# Binder design review: an 83-residue minibinder against a haloarchaeal ArsR family regulator

Target, an ArsR family transcriptional regulator from Halobacteria (possibly one domain of it): MSDTAPEGFEDPFAEQRRIRELLSQETRHLIIQLILGHPAHLVSLAELDYMIPKNEAAILDQLERLRKADILDVYVHEPNASTRNLPSKFWGPTERGVEILYEHNFLRGVPIARAVYEETKKSERVMRHEGAPRPDLPQGVTDALEFDEPESETPNAR

Binder, starting design: MSEEVREMKERLISELRVLIEVVESAGDDDDGEDKETLISLLRKMIAYLEEDEVDRLELWMVKFYVKKIRKRIEEEIEEEEAQ

Here is the predicted structure of the unmutated complex.
């Protein structure tokens, strides 16, 4: 028998620890902040690569870890696939991802991430990606991402 | 709050104040709105760091942001000196 649990039983706190570990890694944290800070909450791999001091393969590896955990997903804008030099794949949050990020108070730094991105000088490729058409996020994700109100305004339970 | 976190916080705030002084003392051409926007961002970062709930990961993120903004400021100054 496993020292950690009887056969067929899982530690009831294992998922919470896994999520905390996932969100505490510096590169994954920065990826999430930059995606949430983007005006559309959808970014191409090239936009992330420009901002993050890691190679593209390392960034993609971290994106895939977040996708497997259902924090992020890939959203495809098929019309771009027929246009040279435009991205068709964009990384963005899932609704579950947004809920987890709220629970961990992760969204409070997002306005700073957006402002930093806007103040960063951008290459021609990045500007082209920034202007590329992209899909709409599901309405549930968009509604969950309405964070423009101060945290002190959170609804109180009665 | 650990002593290491407090020291990092104080160091970052000091760096941000220096950057504000650099931006304020840089050329006074027609970029007044751009300067105000950048100074506003730097002050927002200071306010963020002064919140009691700032943890180590958030400090690491601000450190990264300061590095990006410093590079932006340095590049702009170099371009002006080349003219």
């Amino acid at each position: 028998m496993s020292d950690t649990a009887p056969e067929g039983f899982e530690d009831p706190f294992a998922e919470q620890r896994r999520i905390r570990e996932l969100l505490s890694q510096e590169t994954r944290h920065l990826i999430i902040q930059l995606i949430l800070g983007h005006p559309a909450h959808l970014v191409s791999l090239a936009e992330l690569d420009y901002m993050i001091p890691k190679n593209e393969a390392a960034i993609l590896d971290q994106l895939e870890r977040l996708r497997k955990a259902d924090i992020l997903d890939v959203y495809v804008h098929e019309p771009n696939a027929s246009t040279r030099n435009l991205p068709s794949k964009f990384w963005g949050p899932t609704e579950r991802g947004v809920e987890i990020l709220y629970e961990h108070n992760f969204l409070r730094g997002v306005p700073i991430a957006r402002a930093v991105y806007e103040e960063t000088k951008k290459s021609e490729r990045v500007m082209r990606h920034e202007g590329a058409p992209r899909p709409d996020l599901p309405q549930g994700v968009t509604d969950a991402l309405e964070f423009d109100e101060p945290e002190s305004e959170t609804p109180n339970a009665r | 709050m650990s002593e290491e976190v407090r020291e990092m916080k104080e160091r970052l705030i000091s760096e941000l104040r220096v950057l504000i002084e650099v931006v304020e003392s840089a050329g006074d051409d027609d970029d007044g709105e751009d300067k105000e926007t950048l100074i506003s961002l730097l002050r927002k970062m200071i306010a963020y760091l002064e919140e009691d709930e700032v943890d180590r990961l958030e400090l690491w993120m601000v450190k990264f942001y300061v590095k990006k903004i410093r590079k932006r400021i340095e590049e702009e100054i170099e371009e002006e000196e080349a003219q």

No bench experiment informs this review: the structures are modelled, and each effect was called from a prediction model's own confidence in the interface.

## The site

ArsR family proteins are typically DNA-binding repressors, many of them responsive to metals. The surface used here combined a helix running from L23 to L34, a patch around Y50, M51 and P53, and a stretch from F106 to K121. It was largely greasy, with L30, L34, M51, I112, A113, A115 and V116 exposed to the binder. Charge sat around it: R108 and K121 were basic, E26 and E119 acidic.

The starting binder met this surface with its second and third helices and the loop between them. L41, M45 and Y48 from helix 2 lay against the target's 108–119 stretch. L57, W60, M61, F64 and Y65 from helix 3 covered the target's first helix, P53 and the I112–V116 patch. Binder acids E51 and E58 paired with R108, E79 paired with K121, and the side chain of R72 hydrogen-bonded to the backbone of E119.

## T37R

The first round changed T37, in helix 2 of the binder. The threonine sat at the margin of the interface, with only a marginal approach to the target's E119.

Computed for T37R: tighter binding to the target. R37 formed a salt bridge with E119, and pairing a positive side chain with that acid plausibly helped. T37R became the incumbent.

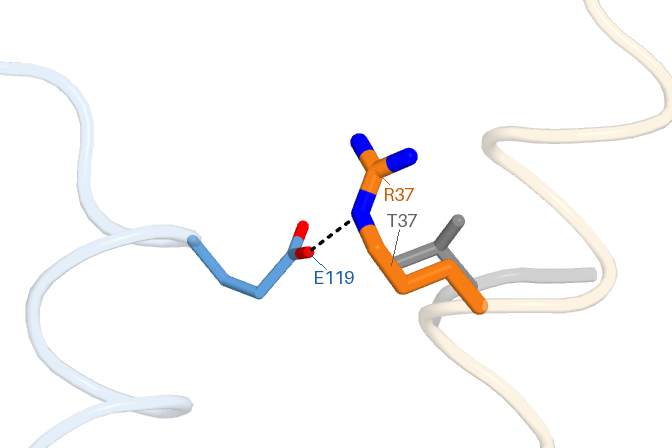
Close-up of T37R near target residue E119, with the old side chain in gray, the new one in orange and the target in blue. Throughout, dashed lines are the polar contacts of just the one model drawn; the discussion ignores those that don't recur across predictions.

## R37H + E58D

This round made two edits. R37 held its salt bridge with the target's E119, while E58, early in helix 3, both packed against R108 and paired with its charge.

The double variant looked like a far worse binder than the incumbent in the prediction. H37 kept a hydrogen bond to E119 but not the salt bridge, and D58 kept the charge pairing with R108 but lost the packing. Those losses look small beside so large a predicted drop, and the round cannot say which edit caused it. The incumbent stayed.

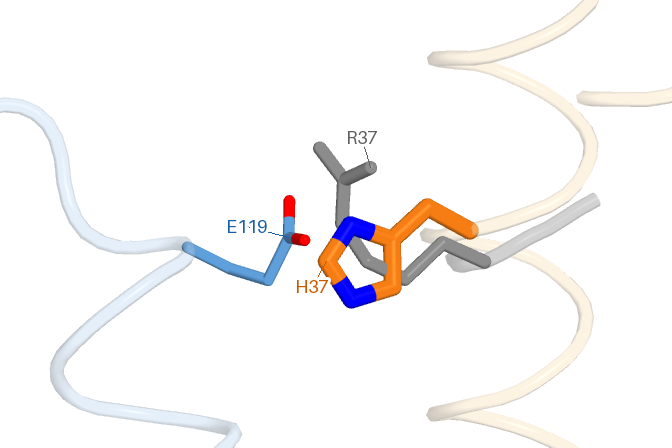
Close-up of R37H near target residue E119.

## L57F

L57 sits at the start of helix 3, where it packed against S24, E26 and H29 on the target's first helix. The edit replaced it with a larger, aromatic side chain.

Mutant L57F; predicted target binding was strongly diminished. F57 still met S24 and H29 but lost E26, and Y65 elsewhere on the binder lost its contact with L30. The likely reason is size: the ring may have been too bulky for this spot. The incumbent stayed.

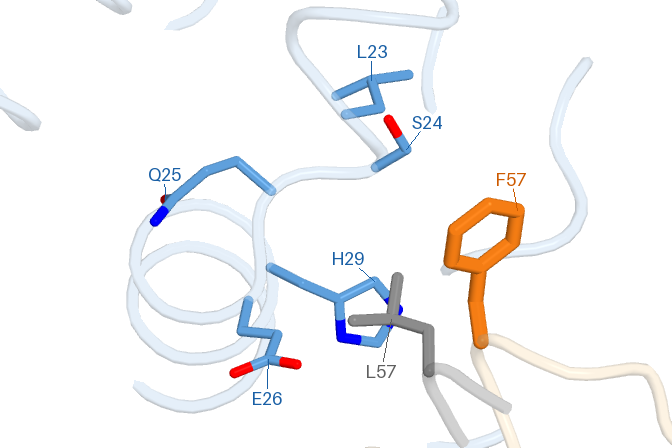
Close-up of L57F near target residues L23, S24, Q25, E26 and H29.

## Y65F

Y65, in the middle of helix 3, packed against L30, I112, A113 and V116. The edit removed only the tyrosine's hydroxyl.

Benchmarked against the incumbent, the Y65F variant ranked higher for predicted binding. F65 kept all four contacts and added L34 and M51. Nearby, M61 reached G109, K68 reached Y50 and I69 reached V116, though W60 lost L30. With neighbors this greasy, a side chain without a polar group was probably the better match. Y65F was carried forward.

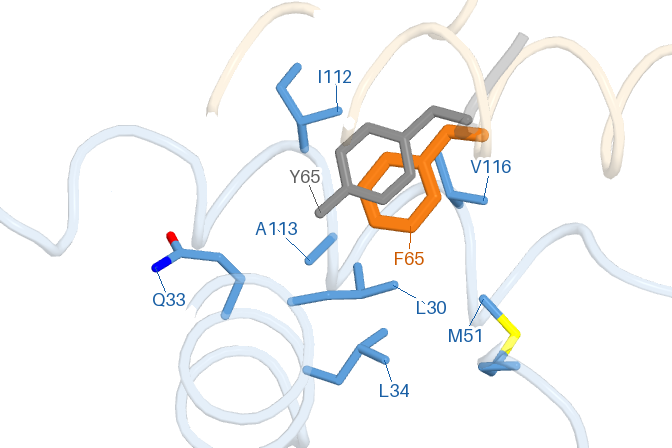
Close-up of Y65F near target residues L30, Q33, L34, M51, I112, A113 and V116.

## L41W

L41, in helix 2, packed against A115, V116 and E119. The edit put the largest natural side chain in its place.

Re: L41W on this binder, the model had it binding the target far more loosely. W41 kept A115 and V116 but lost E119. R37 also stopped packing on E119, E58 on R108 and M61 on G109, while I69 gained E119. Tryptophan's bulk probably disturbed the surrounding contacts. The incumbent stayed.

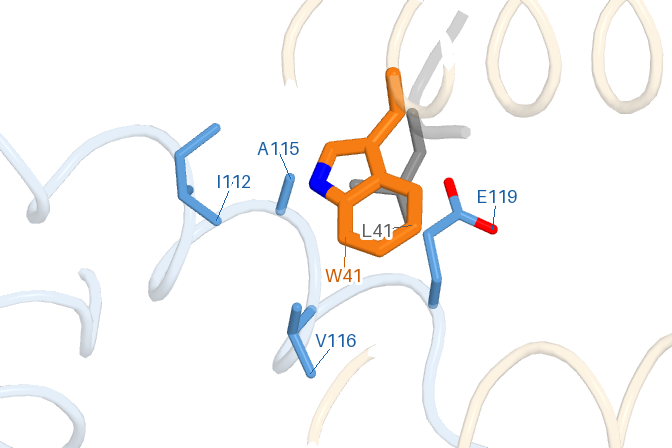
Close-up of L41W near target residues I112, A115, V116 and E119.

## E53D

E53 lies in the loop between helices 2 and 3, where it formed a salt bridge with the target's R108. The edit shortened the side chain and kept its negative charge.

Predicted affinity for the target after E53D was about unchanged. D53 held the salt bridge, and its backbone added a hydrogen bond to R108. Keeping the charge probably mattered more than the length lost. The incumbent stayed.

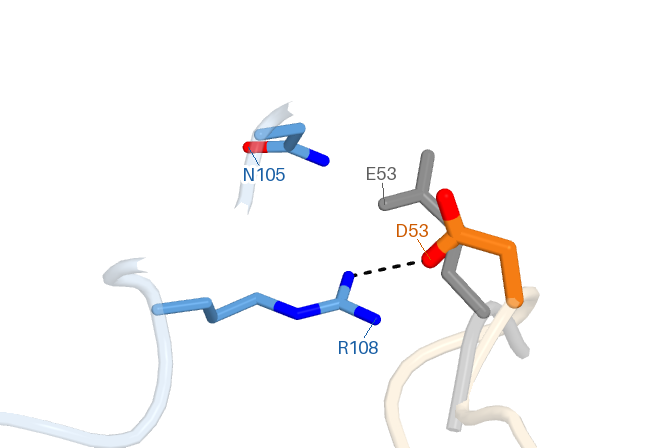
Close-up of E53D near target residues N105 and R108.

## L57N

This round returned to L57, still packed against S24, E26 and H29, and replaced it with a polar side chain of similar size.

Computed for L57N: roughly unaltered binding to the target. N57 kept H29, lost its packing on S24 and E26, and gained a side-chain hydrogen bond to the backbone of S24. E58 lost its packing on R108. The new polar contact may have offset the lost greasy ones. The incumbent stayed.

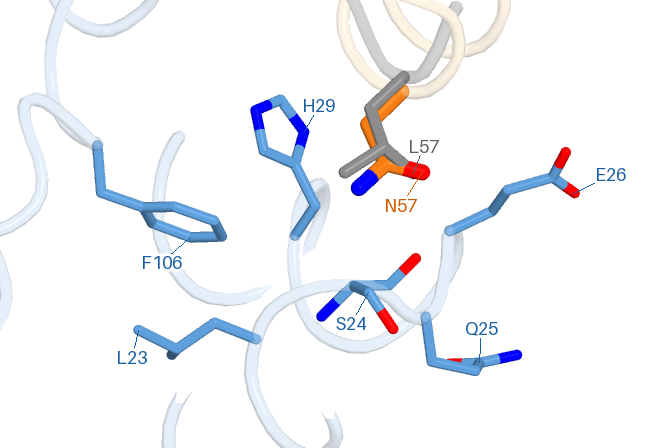
Close-up of L57N near target residues L23, S24, Q25, E26, H29 and F106.

## F64L

F64, in helix 3, packed against L30, M51, I52 and P53. The edit exchanged its ring for a smaller aliphatic side chain.

The F64L variant looked, by prediction, like neither a better nor a worse binder than the incumbent. L64 touched only P53, while K68 lost Y50 and E58 lost its packing on R108. M61, however, picked up L30, which may have covered part of the loss. The incumbent stayed.

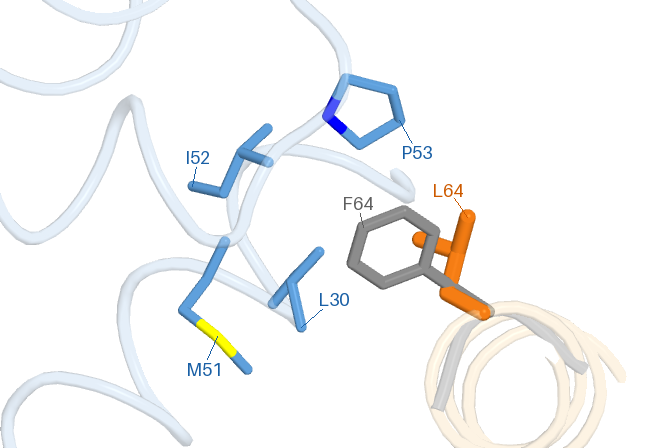
Close-up of F64L near target residues L30, M51, I52 and P53.

## Y48F + F64V

Two edits came together here. Y48, in helix 2, packed against R108, G109 and I112, and lost its hydroxyl. F64, with the four contacts just described, became a small branched valine.

Mutant Y48F + F64V; predicted target binding was enhanced. F48 kept all three of its contacts. V64 kept L30 and P53 but gave up M51 and I52. W60 gained L30 and P53, and M61 gained L30, though E58 lost its packing on R108. A smaller residue at 64 may have let these neighbors in, but the gain belongs to the pair. Both edits were carried forward.

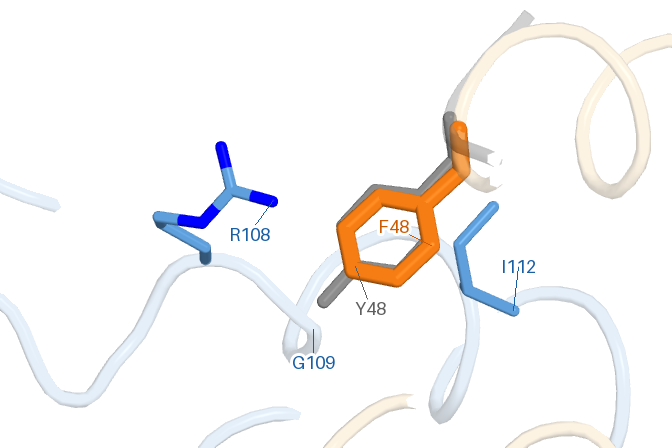
Close-up of Y48F near target residues R108, G109 and I112.

## E53D again

The same loop edit was tried on the new incumbent, where E53 packed on R108 as well as pairing with its charge.

Benchmarked against the incumbent, the E53D variant ranked about equally for predicted binding. D53 again kept the salt bridge and added a backbone hydrogen bond to R108, so retained charge remains the likely explanation. The incumbent stayed.

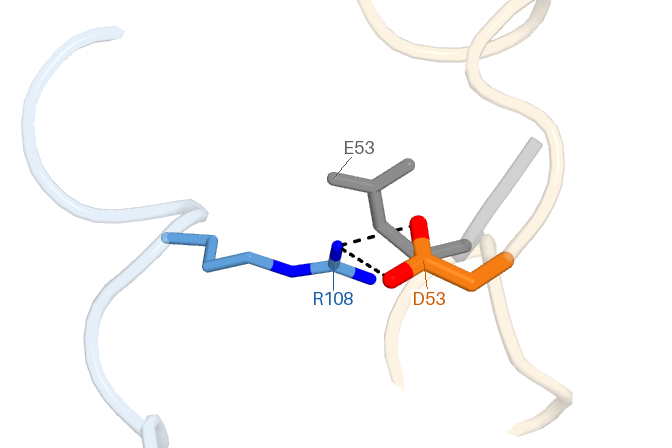
Close-up of E53D, on the later design, near target residue R108.

## F48I

F48 packed against R108, G109 and I112. The edit replaced its flat ring with a branched aliphatic side chain.

Re: F48I on this binder, the prediction had it binding the target more loosely. I48 kept only I112, and L41's new contact with I112 did not make up the difference. The smaller side chain probably covered too little of R108 and G109. The incumbent stayed.

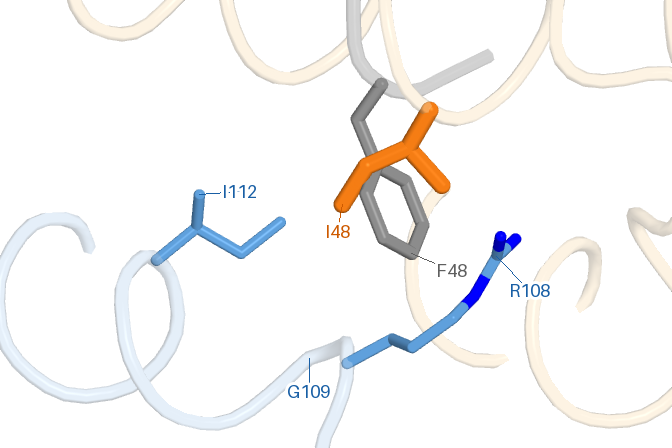
Close-up of F48I near target residues R108, G109 and I112.

## R37S

R37 packed on E119 and formed a salt bridge with it. Serine removed both the length and the charge.

Predicted affinity for the target after R37S was about unchanged. S37 made a hydrogen bond to E119 instead. That polar contact may have sufficed here, which suggests that the charge pairing was not essential in this later design. The incumbent stayed.

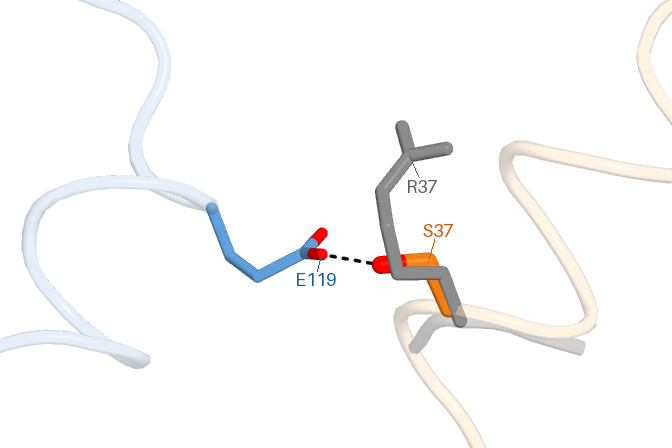
Close-up of R37S near target residue E119.

## E53D + W60F

E53 again packed on and paired with R108. W60, in helix 3, packed against E26, L30 and P53, and was cut down to a smaller aromatic.

Computed for E53D + W60F: about unaltered binding to the target. D53 behaved as before, while F60 kept only E26, and I69 gained E119. The lost contacts at 60 would suggest a cost, yet none was predicted, and the contacts do not settle why. The incumbent stayed.

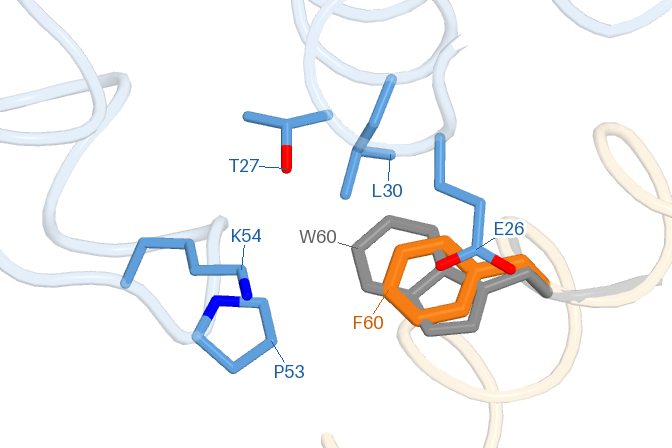
Close-up of W60F near target residues E26, T27, L30, P53 and K54.

## K44R

K44, in helix 2, packed against I112. The edit kept the positive charge on a different side chain.

The K44R variant looked like neither a better nor a worse binder than the incumbent, within the prediction's resolution. R44 made only glancing approaches to P111, I112 and A115. With the charge conserved, little had changed. The incumbent stayed.

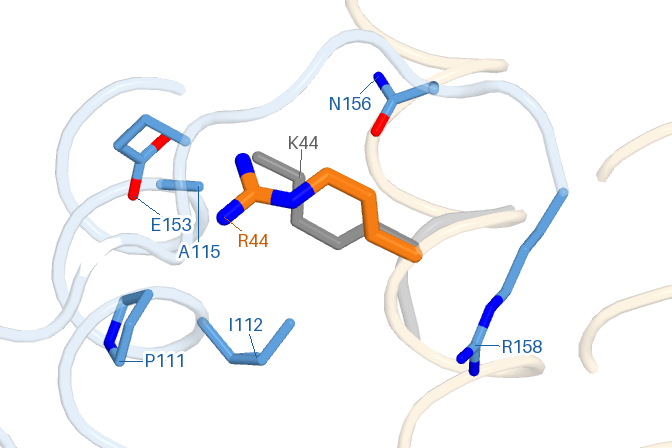
Close-up of K44R near target residues P111, I112, A115, E153, N156 and R158.

## D55T

D55, in the loop before helix 3, had no steady contact with the target. The edit removed its negative charge.

Mutant D55T; predicted target binding was about preserved. T55 made no steady contact either, which fits a position outside the working interface. The incumbent stayed.

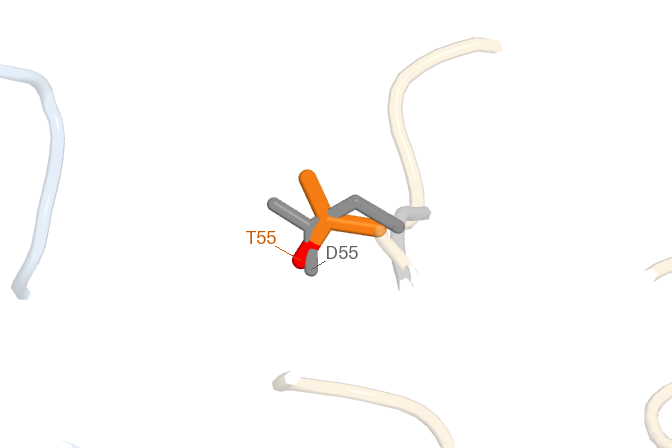
Close-up of D55T, with no target residue close enough to be drawn.

## E75D

E75, toward the end of helix 3, also lacked a steady target contact. The edit shortened it and kept the charge.

Benchmarked against the incumbent, the E75D variant ranked about equally for predicted binding. D75 found no steady contact, so there was little for the edit to change. The incumbent stayed.

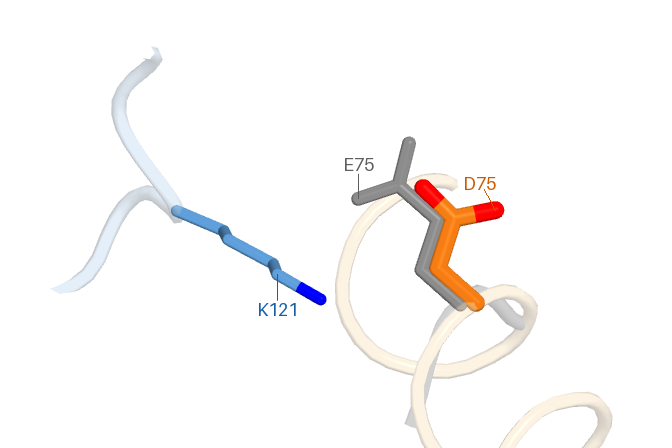
Close-up of E75D near target residue K121.

## E33G + W60F

E33, in helix 2, had no steady target contact, and W60 packed against E26, L30 and P53. The first became glycine, the second phenylalanine.

Re: E33G + W60F on this binder, the model had it binding the target about as well as the incumbent. G33 touched nothing, and F60 again kept only E26. R56 gained a salt bridge with E26 and a side-chain hydrogen bond to the backbone of S24, and I69 gained E119. Those additions may have balanced the loss at 60. The incumbent stayed.

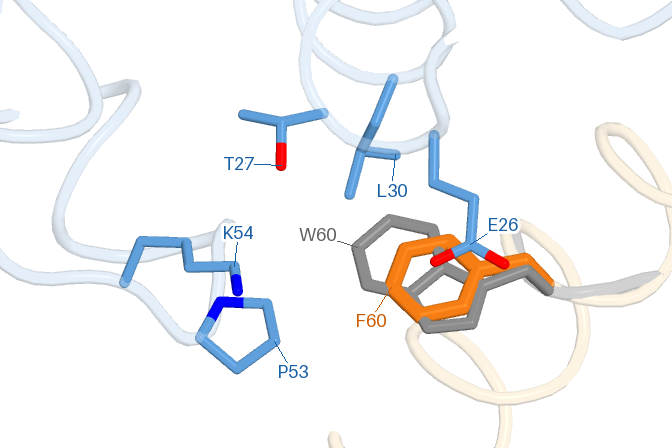
Close-up of W60F, in the pairing with E33G, near target residues E26, T27, L30, P53 and K54.

## The final design

The overall best was the starting design carrying T37R, Y65F, Y48F and F64V. It was predicted to bind far better than the start, with a confidently modelled interface.

Final binder: MSEEVREMKERLISELRVLIEVVESAGDDDDGEDKERLISLLRKMIAFLEEDEVDRLELWMVKVFVKKIRKRIEEEIEEEEAQ

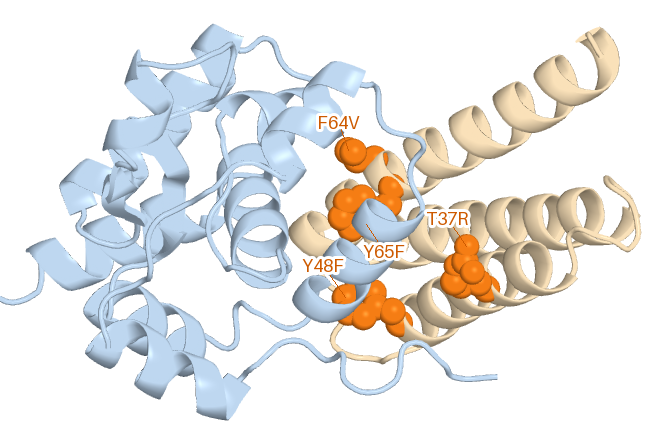
The whole final complex, with the target in pale blue, the binder in pale orange and the side chains that differ from the start as orange spheres.

## What this target wants from a binder

The predictions favor a greasy core with closely matched sizes. Binder position 65, facing L30, L34, M51, I112, A113 and V116, favored phenylalanine over tyrosine. Position 48 favored an aromatic ring over isoleucine against R108, G109 and I112; whether losing the tyrosine hydroxyl helped is unresolved, because that edit came paired with F64V. At 64, leucine matched phenylalanine, and valine appeared in a winning pair, so a large ring seems unnecessary near L30 and P53.

Bulk is the main thing to avoid at 41 and 57. Tryptophan at 41 and phenylalanine at 57 both brought large predicted losses. Leucine suited 41, while 57 accepted either leucine or asparagine. Position 60 tolerated phenylalanine for tryptophan, though only in combinations.

Around the core, R108 calls for acids, supplied by E51, E53 and E58. Aspartate served as well as glutamate at 53, but E58D was tried only within a pair that fared badly. Facing E119, arginine at 37 improved on threonine, yet serine later matched it, so a polar partner may be enough. M45, M61, K68, R72 and E79 also touch the target in the final model but were never varied, so their importance is untested. Positions 33, 44, 55 and 75 appear tolerant, with 33 tested only alongside W60F, and look like poor places to seek stronger predicted binding through similar swaps.